Side-chain swaps in a minibinder against a Neisseria guanylyltransferase

The target is the putative molybdenum cofactor guanylyltransferase of Neisseria meningitidis serogroup B.

Target sequence: MKTFALILAGGQASRMGGEDKGLALLGGKALIDHVIDRVRPQVSHIAISTNRNLEEYARRSPHIFPDARQWQHFGPLSALCTAANDLQLAAADWLLVVPCDMPYLPDDLVARFETVSKRTPLCNAYYVETPITMHYNIMYIRPQILQSAIPYLFSGMKTLRSWLQQQRARPVRFEFDGHFADLNTQIDLQEG

Starting binder sequence: GPVSDEEFLEAIARIVEAASKQSPETRAYAIELIQTLGELFENLHNEGLRERAEELMGKIGDPELLAEKERLFESIRATAEAQ

Structure prediction before any mutation:
């Protein structure tokens, strides 16, 4: 089974001119490099969705792309709509979609999704659930469902949660929410 | 003058709004229009893409969108000439 990662680095800009969270340092190492280190052993290819610092992100993967111009500014769906037409991503059996700012992702993330997917063979989308919350921005999806994100823009509901509900996505339970901590720039970068 | 990124994105948002409460067929025209505009900006001199985009705006039929058609395509042409 061929799983590609899609790391979302394009939707994290703050309204105050936006630092690039993917390149913010934790312990001297960019957040996206922490994510890559956690994900790379679990996948056969890594793509990065980013809307700035393209030369920096190109050093991490040859497969980077900004939001297509026509799909810009649709919030979290912009990257998915752009990815829907990416022929390299379409070659995967599954996409592991993760944000760029979760440095502690489990090293068995794909294995856990794979196990559940074998028990539910008609399901094309999964997301992370913990005792604390649902992490709709961590997904294990069939590439072909990305095409549904485009018409979904017209539904009036433009969240990852609502799109995943339309896809009849199922939760996969992970017991420790700390693996999915997203670090803020002030406190987390200071504490490491 | 040339179409700025902001003007293009406003046009896209207007297309989405114009079609959001219309039939699935009209929303399909809007999707094709948005894709055609994306391709047109990668090949600004392509008359076929421009003609198709204008046709699709007519198929959507939203009066406010049609009122903006001439300004949008004038801006696209001006952007092409500025390159």
């Amino acid at each position: 089974m061929k799983t590609f990662a899609l790391i979302l680095a394009g939707g994290q800009a703050s309204r105050m001119g936006g630092e690039d969270k993917g390149l913010a340092l934790l312990g001297g190492k960019a957040l996206i490099d922490h994510v890559i280190d956690r994900v790379r052993p679990q996948v056969s290819h890594i793509a990065i969705s980013t809307n700035r610092n393209l030369e920096e992100y190109a050093r991490r993967s040859p497969h980077i792309f900004p939001d297509a111009r026509q799909w810009q500014h649709f919030g979290p769906l912009s990257a998915l709509c752009t990815a829907a037409n990416d022929l390299q991503l379409a070659a995967a059996d599954w996409l592991l979609v993760v944000p760029c700012d979760m440095p502690y992702l489990p090293d068995d993330l794909v294995a856990r999704f794979e196990t559940v997917s074998k028990r539910t063979p008609l399901c094309n989308a999964y997301y992370v659930e913990t005792p604390i919350t649902m992490h709709y921005n961590i997904m294990y999806i069939r590439p072909q469902i990305l095409q549904s994100a485009i018409p979904y823009l017209f539904s009036g509901m433009k969240t990852l949660r609502s799109w995943l509900q339309q896809q009849r996505a199922r939760p996969v339970r992970f017991e420790f929410d700390g693996h999915f901590a997203d670090l803020n720039t002030q406190i987390d970068l200071q504490e490491g | 003058g040339p179409v700025s990124d902001e003007e293009f994105l406003e046009a896209i948002a207007r297309i989405v709004e114009a079609a959001s409460k219309q039939s699935p067929e009209t929303r399909a025209y809007a999707i094709e229009l948005i894709q055609t505009l994306g391709e047109l900006f990668e090949n600004l001199h392509n008359e076929g893409l421009r003609e198709r985009a204008e046709e699709l705006m007519g198929k959507i039929g939203d009066p406010e969108l049609l009122a903006e058609k001439e300004r949008l395509f004038e801006s696209i042409r001006a952007t092409a000439e500025a390159q």

Every structure and binding outcome described here is a computed prediction, and none has been measured in the laboratory.

1. Problem: What does methionine in place of Gln35, in the binder's second helix, do to the starting design? Solution: Predicted binding is essentially unchanged, and the starting design remains the baseline. Glutamine and methionine both rest against the target's Trp71, so trading a polar amide for a greasier side chain seems to add little here.

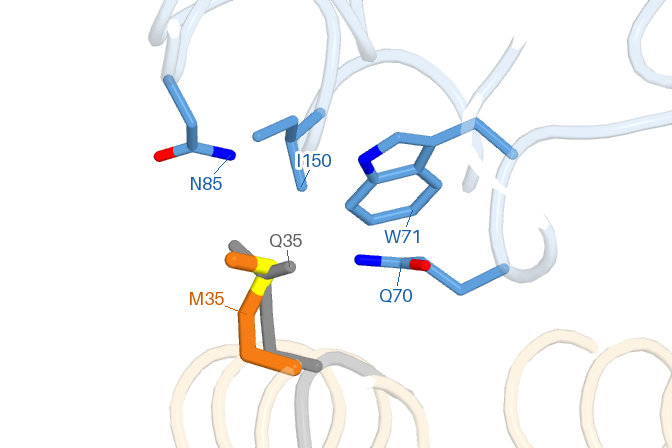
Methionine (orange) in place of the binder's Gln35 (gray), with target residues Gln70, Trp71, Asn85 and Ile150 in blue. Each close-up shows one of several predicted models, with close polar atoms joined by dashes; the text follows the consensus of the predictions, so the two can differ.

2. Problem: How does the binder fare with valine in place of Ile34, also in the second helix? Solution: This mutant is a far better predicted binder and becomes the baseline. Isoleucine lies against the target's Gln70 and Trp71. Valine, one carbon smaller, keeps those partners and adds the target's Phe154, although the binder's Ala19 loses touch with that ring. The smaller side chain may let the helix settle more snugly onto the target.

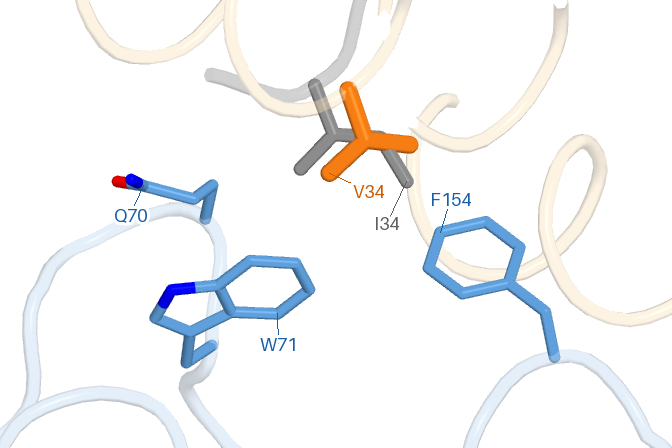
Valine in place of the binder's Ile34, with target residues Gln70, Trp71 and Phe154.

3. Problem: What follows from tyrosine in place of the binder's Val34? Solution: Predicted binding is greatly reduced, so valine stays. Where valine nestles among the target's Gln70, Trp71 and Phe154, the tyrosine mutant has no reliable bound arrangement. The ring is probably too bulky for the space, though there are no trustworthy contacts to confirm it.

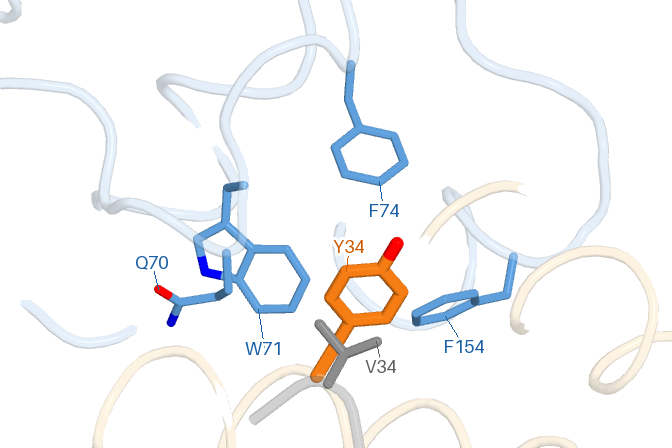
Tyrosine in place of the binder's Val34, with target residues Gln70, Trp71, Phe74 and Phe154.

4. Problem: What is the effect of methionine in place of Ile31, in the binder's second helix? Solution: The swap is slightly disfavored by the calculation and is dropped. Isoleucine meets the target's Pro151 and Phe154, and the longer methionine also reaches Ile150. Elsewhere, the binder's Glu6 gains a salt bridge to the target's Arg15, and the binder's Arg27 settles against the target's Phe154 and Ser155. These gains do not explain the small decline, which might reflect the cost of holding a flexible chain still.

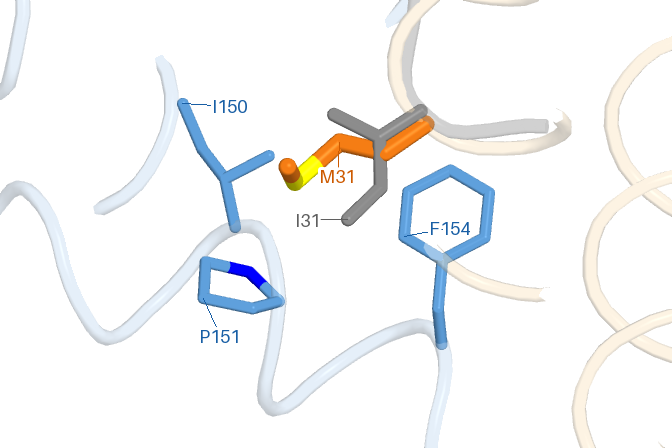
Methionine in place of the binder's Ile31, with target residues Ile150, Pro151 and Phe154.

5. Problem: What happens with prolines in place of Leu9 and Ala13 in the binder's first helix, plus leucine in place of Glu68 in its fourth? Solution: Predicted binding is improved, and all three swaps enter the baseline. Pro9 keeps leucine's contact with the target's His73, while Pro13 grazes the target's His73 and Phe74, where alanine had no lasting contact. Position 68 has no steady partner before or after. The target's Arg69 loses its salt bridge to the binder's Asp5 and its contact with the binder's Phe8. Proline often bends a helix, which could adjust the fit to this target loop, but no single swap can be credited.

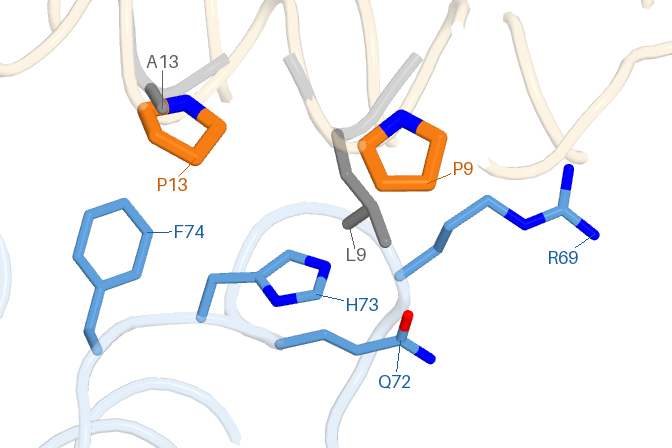
Prolines in place of the binder's Leu9 and Ala13, with target residues Arg69, Gln72, His73 and Phe74.

6. Problem: How does the binder respond to leucine in place of Pro13 in the first helix, with leucine in place of Ile31 and glutamate in place of Phe41 in the second? Solution: It is expected to be a slightly weaker binder, and the baseline holds. Leu13 presses more fully on the target's His73 and Phe74, and Leu31 adds the target's Ile150 to Pro151 and Phe154. Glu41 keeps phenylalanine's contact with the target's Arg69 and pairs with its charge. That arginine also gains a backbone hydrogen bond from the binder's Ser4, a salt bridge from Asp5 and contact with Phe8. The richer contacts leave the decline unexplained.

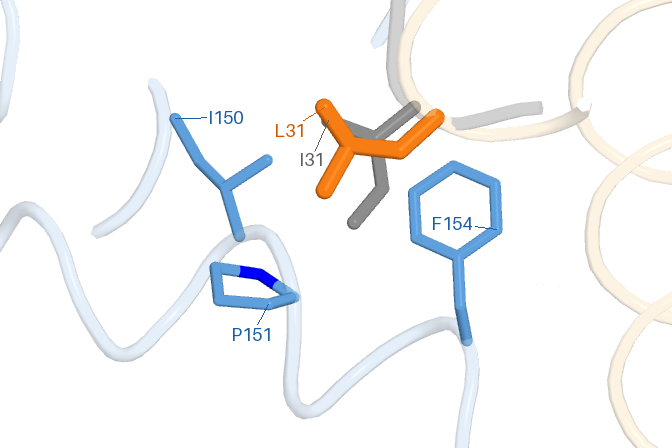
Leucine in place of the binder's Ile31, with target residues Ile150, Pro151 and Phe154.

7. Problem: What comes of leucine in place of Ala30, phenylalanine in place of Gln35 and arginine in place of Gly38, all in the binder's second helix? Solution: The calculation strongly disfavors this mutant, and it is set aside. In the baseline, Ala30 sits against the target's Phe154, Gln35 brushes the target's Trp71 and Ile150, and Gly38 just reaches its Gln70. With all three enlarged, the binder cannot be placed with confidence. Crowding is a plausible cause, but any of the swaps could be responsible.

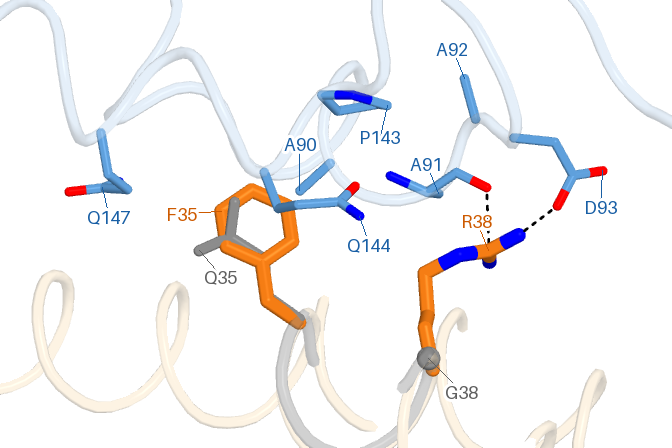
Phenylalanine and arginine in place of the binder's Gln35 and Gly38, with the old binder overlaid on the new pose and target residues including Asp93, Pro143, Gln144 and Gln147.

8. Problem: What does alanine in place of Glu81, in the binder's fourth helix, do? Solution: Predicted binding stays about level, and the swap is not carried forward. Neither residue engages the target steadily, which probably accounts for the indifference. The binder's Phe8 regains contact with the target's Arg69, to no evident benefit.

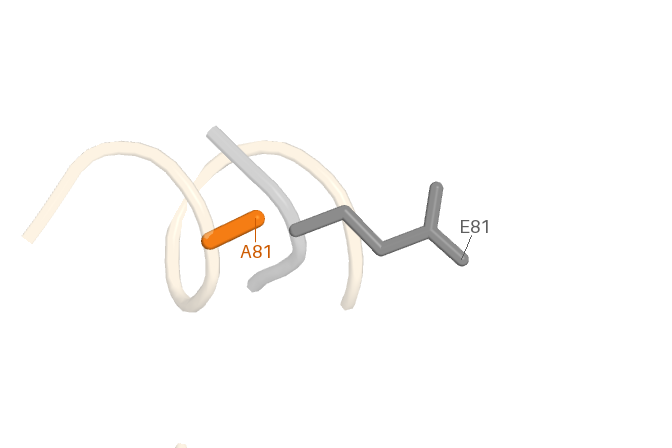
Alanine in place of the binder's Glu81, with no target residue near enough to draw.

9. Problem: How does the binder fare with alanine in place of Glu10 in the first helix, plus lysine in place of Arg27 and methionine in place of Gln35 in the second? Solution: It is a poorer predicted binder, so the baseline stands. Position 10 has no steady partner in either form. Arg27 skims the target's Phe154 and Ser155, whereas lysine skims only Phe154. Met35 lies more firmly than glutamine on the target's Trp71 and Ile150, and the binder's Phe8 and Phe41 pick up the target's Arg69 and Gln70, respectively. Since Met35 alone is neutral in the starting design, suspicion falls on the other swaps, though neither is isolated.

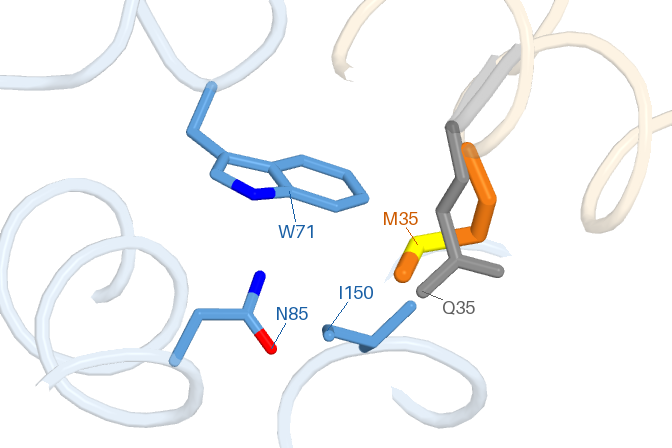
Methionine in place of the binder's Gln35, with target residues Trp71, Asn85 and Ile150.

10. Problem: What results from histidine in place of Ile12 in the binder's first helix, with isoleucine in place of Ala30 and leucine in place of Val34 in its second? Solution: Predicted binding is sharply reduced, and none of the swaps is kept. In the baseline, Ile12 covers the target's Gln70 and Phe74, Ala30 its Phe154, and Val34 its Gln70, Trp71 and Phe154. No dependable complex emerges for the mutant. A polar ring and extra bulk, arriving together, probably disrupt this largely hydrophobic patch.

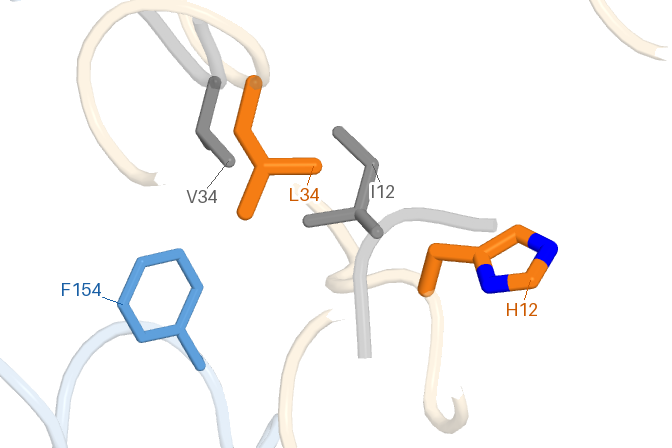
Leucine and histidine in place of the binder's Val34 and Ile12, with the old binder overlaid on the new pose and the target's Phe154.

11. Problem: What about glutamate in place of Phe8 and asparagine in place of Pro9 in the binder's first helix, with tryptophan in place of Ala30 in its second? Solution: The combination is expected to hurt binding and is dropped. Glu8 forms a salt bridge with the target's Arg69, where Phe8 had no steady partner. Asn9 keeps proline's contact with the target's His73 and adds a hydrogen bond, and Trp30, like alanine, meets the target's Phe154. The binder's Ala19 also gains contact with Phe154, its Arg27 hydrogen-bonds to that residue's backbone, and its Gln35 settles on the target's Trp71. The binder's Phe41, however, leaves Arg69. The contacts offer no clear explanation, though new polar bonds may not repay the cost of shedding water.

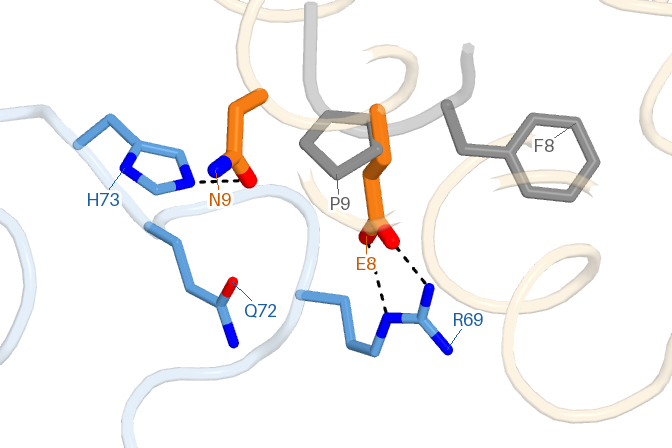
Asparagine and glutamate in place of the binder's Pro9 and Phe8, with target residues Arg69, Gln72 and His73.

12. Problem: What is the effect of aspartate in place of Thr26, serine in place of Ala30 and leucine in place of Glu39, along the binder's second helix? Solution: This is a far poorer predicted binder, and the baseline is retained. Of the original residues, only Ala30 steadily touches the target, at Phe154, and the mutant's position on the target is uncertain. A hydroxyl may suit that aromatic neighbor poorly, and aspartate and serine can weaken a helix, but the causes cannot be separated.

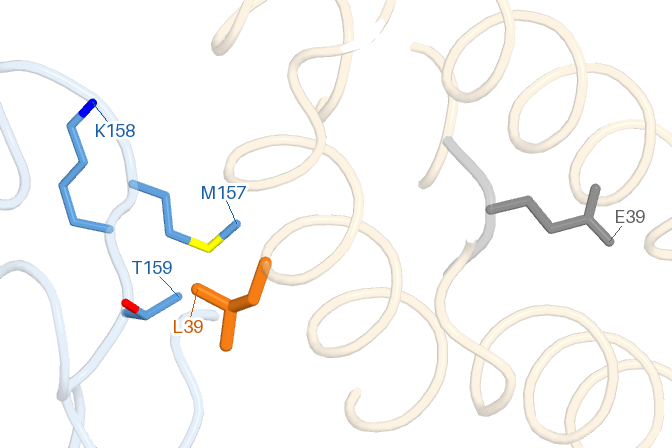
Leucine in place of the binder's Glu39, with the old binder overlaid on the new pose and target residues Met157, Lys158 and Thr159.

13. Problem: How does methionine in place of the binder's Val34 perform? Solution: The mutant is expected to be a much weaker binder, so valine remains. Methionine keeps valine's target partners, Gln70, Trp71 and Phe154, and extends to Phe74. The binder's Phe8 and Ile31 gain the target's Arg69 and Ile150, respectively, while its Ile12 loses Gln70. The longer chain may wedge the surfaces apart, a reading consistent with valine also outperforming isoleucine and tyrosine.

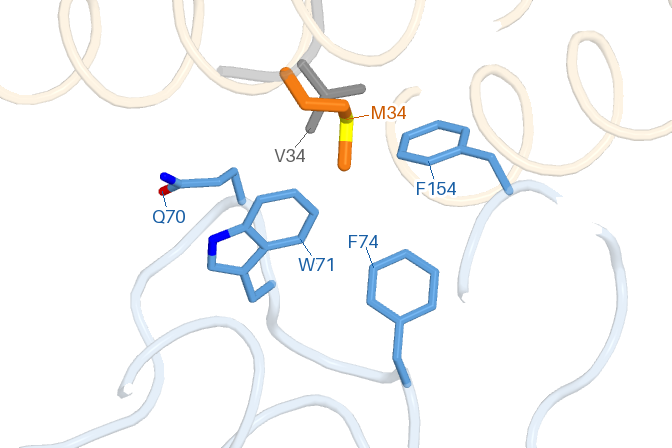
Methionine in place of the binder's Val34, with target residues Gln70, Trp71, Phe74 and Phe154.

14. Problem: What happens with threonine in place of Ser4 in the binder's opening loop, alanine in place of Glu39 in its second helix and phenylalanine in place of Lys69 in its fourth? Solution: Predicted binding is greatly improved, and the mutant becomes the baseline. None of these positions holds a steady target contact before or after. However, the binder's Asp5 now leans on the target's Arg69 and restores their salt bridge, and the binder's Phe8 returns to the same arginine. The benefit is presumably indirect, and since similar contacts appear in disfavored mutants, they do not fully explain it.

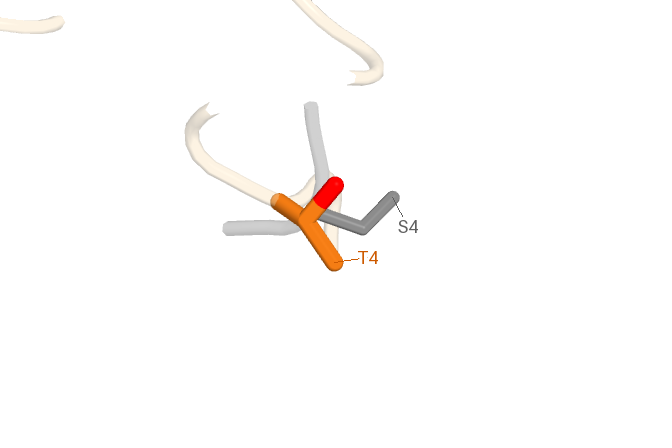
Threonine in place of the binder's Ser4, with no target residue near enough to draw.

This last mutant is the best design overall, a far better predicted binder than the start, with a confidently modelled interface. It carries Thr4, Pro9, Pro13, Val34, Ala39, Leu68 and Phe69.

Final binder sequence: GPVTDEEFPEAIPRIVEAASKQSPETRAYAIELVQTLGALFENLHNEGLRERAEELMGKIGDPELLALFERLFESIRATAEAQ

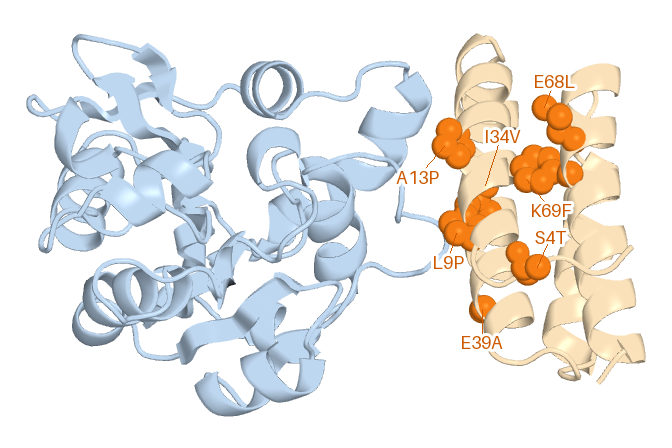
The final complex, with the target in pale blue, the binder in pale orange and the side chains that differ from the start as orange spheres.

The predictions favor a compact, nonpolar binder face against the target's Gln70, Trp71, Phe74 and Phe154. The clearest preference is for valine at binder position 34. Around it, the best design keeps aliphatic Ile12, Val16 and Ile31 and a small Ala30, although alanine is only ever replaced alongside other swaps. Its Pro9 and Pro13 line the target loop from Gln72 to Phe74, and position 35 accepts glutamine or, in the starting design, methionine. The target's Arg69 is met by the binder's acidic Asp5 and Glu42 and aromatic Phe8 and Phe41.

The predictions disfavor larger side chains at binder position 34, and combinations that add bulk or polarity around positions 12, 30 and 38. They do not consistently reward extra contacts, and they can strongly favor swaps at positions with no steady hold on the target.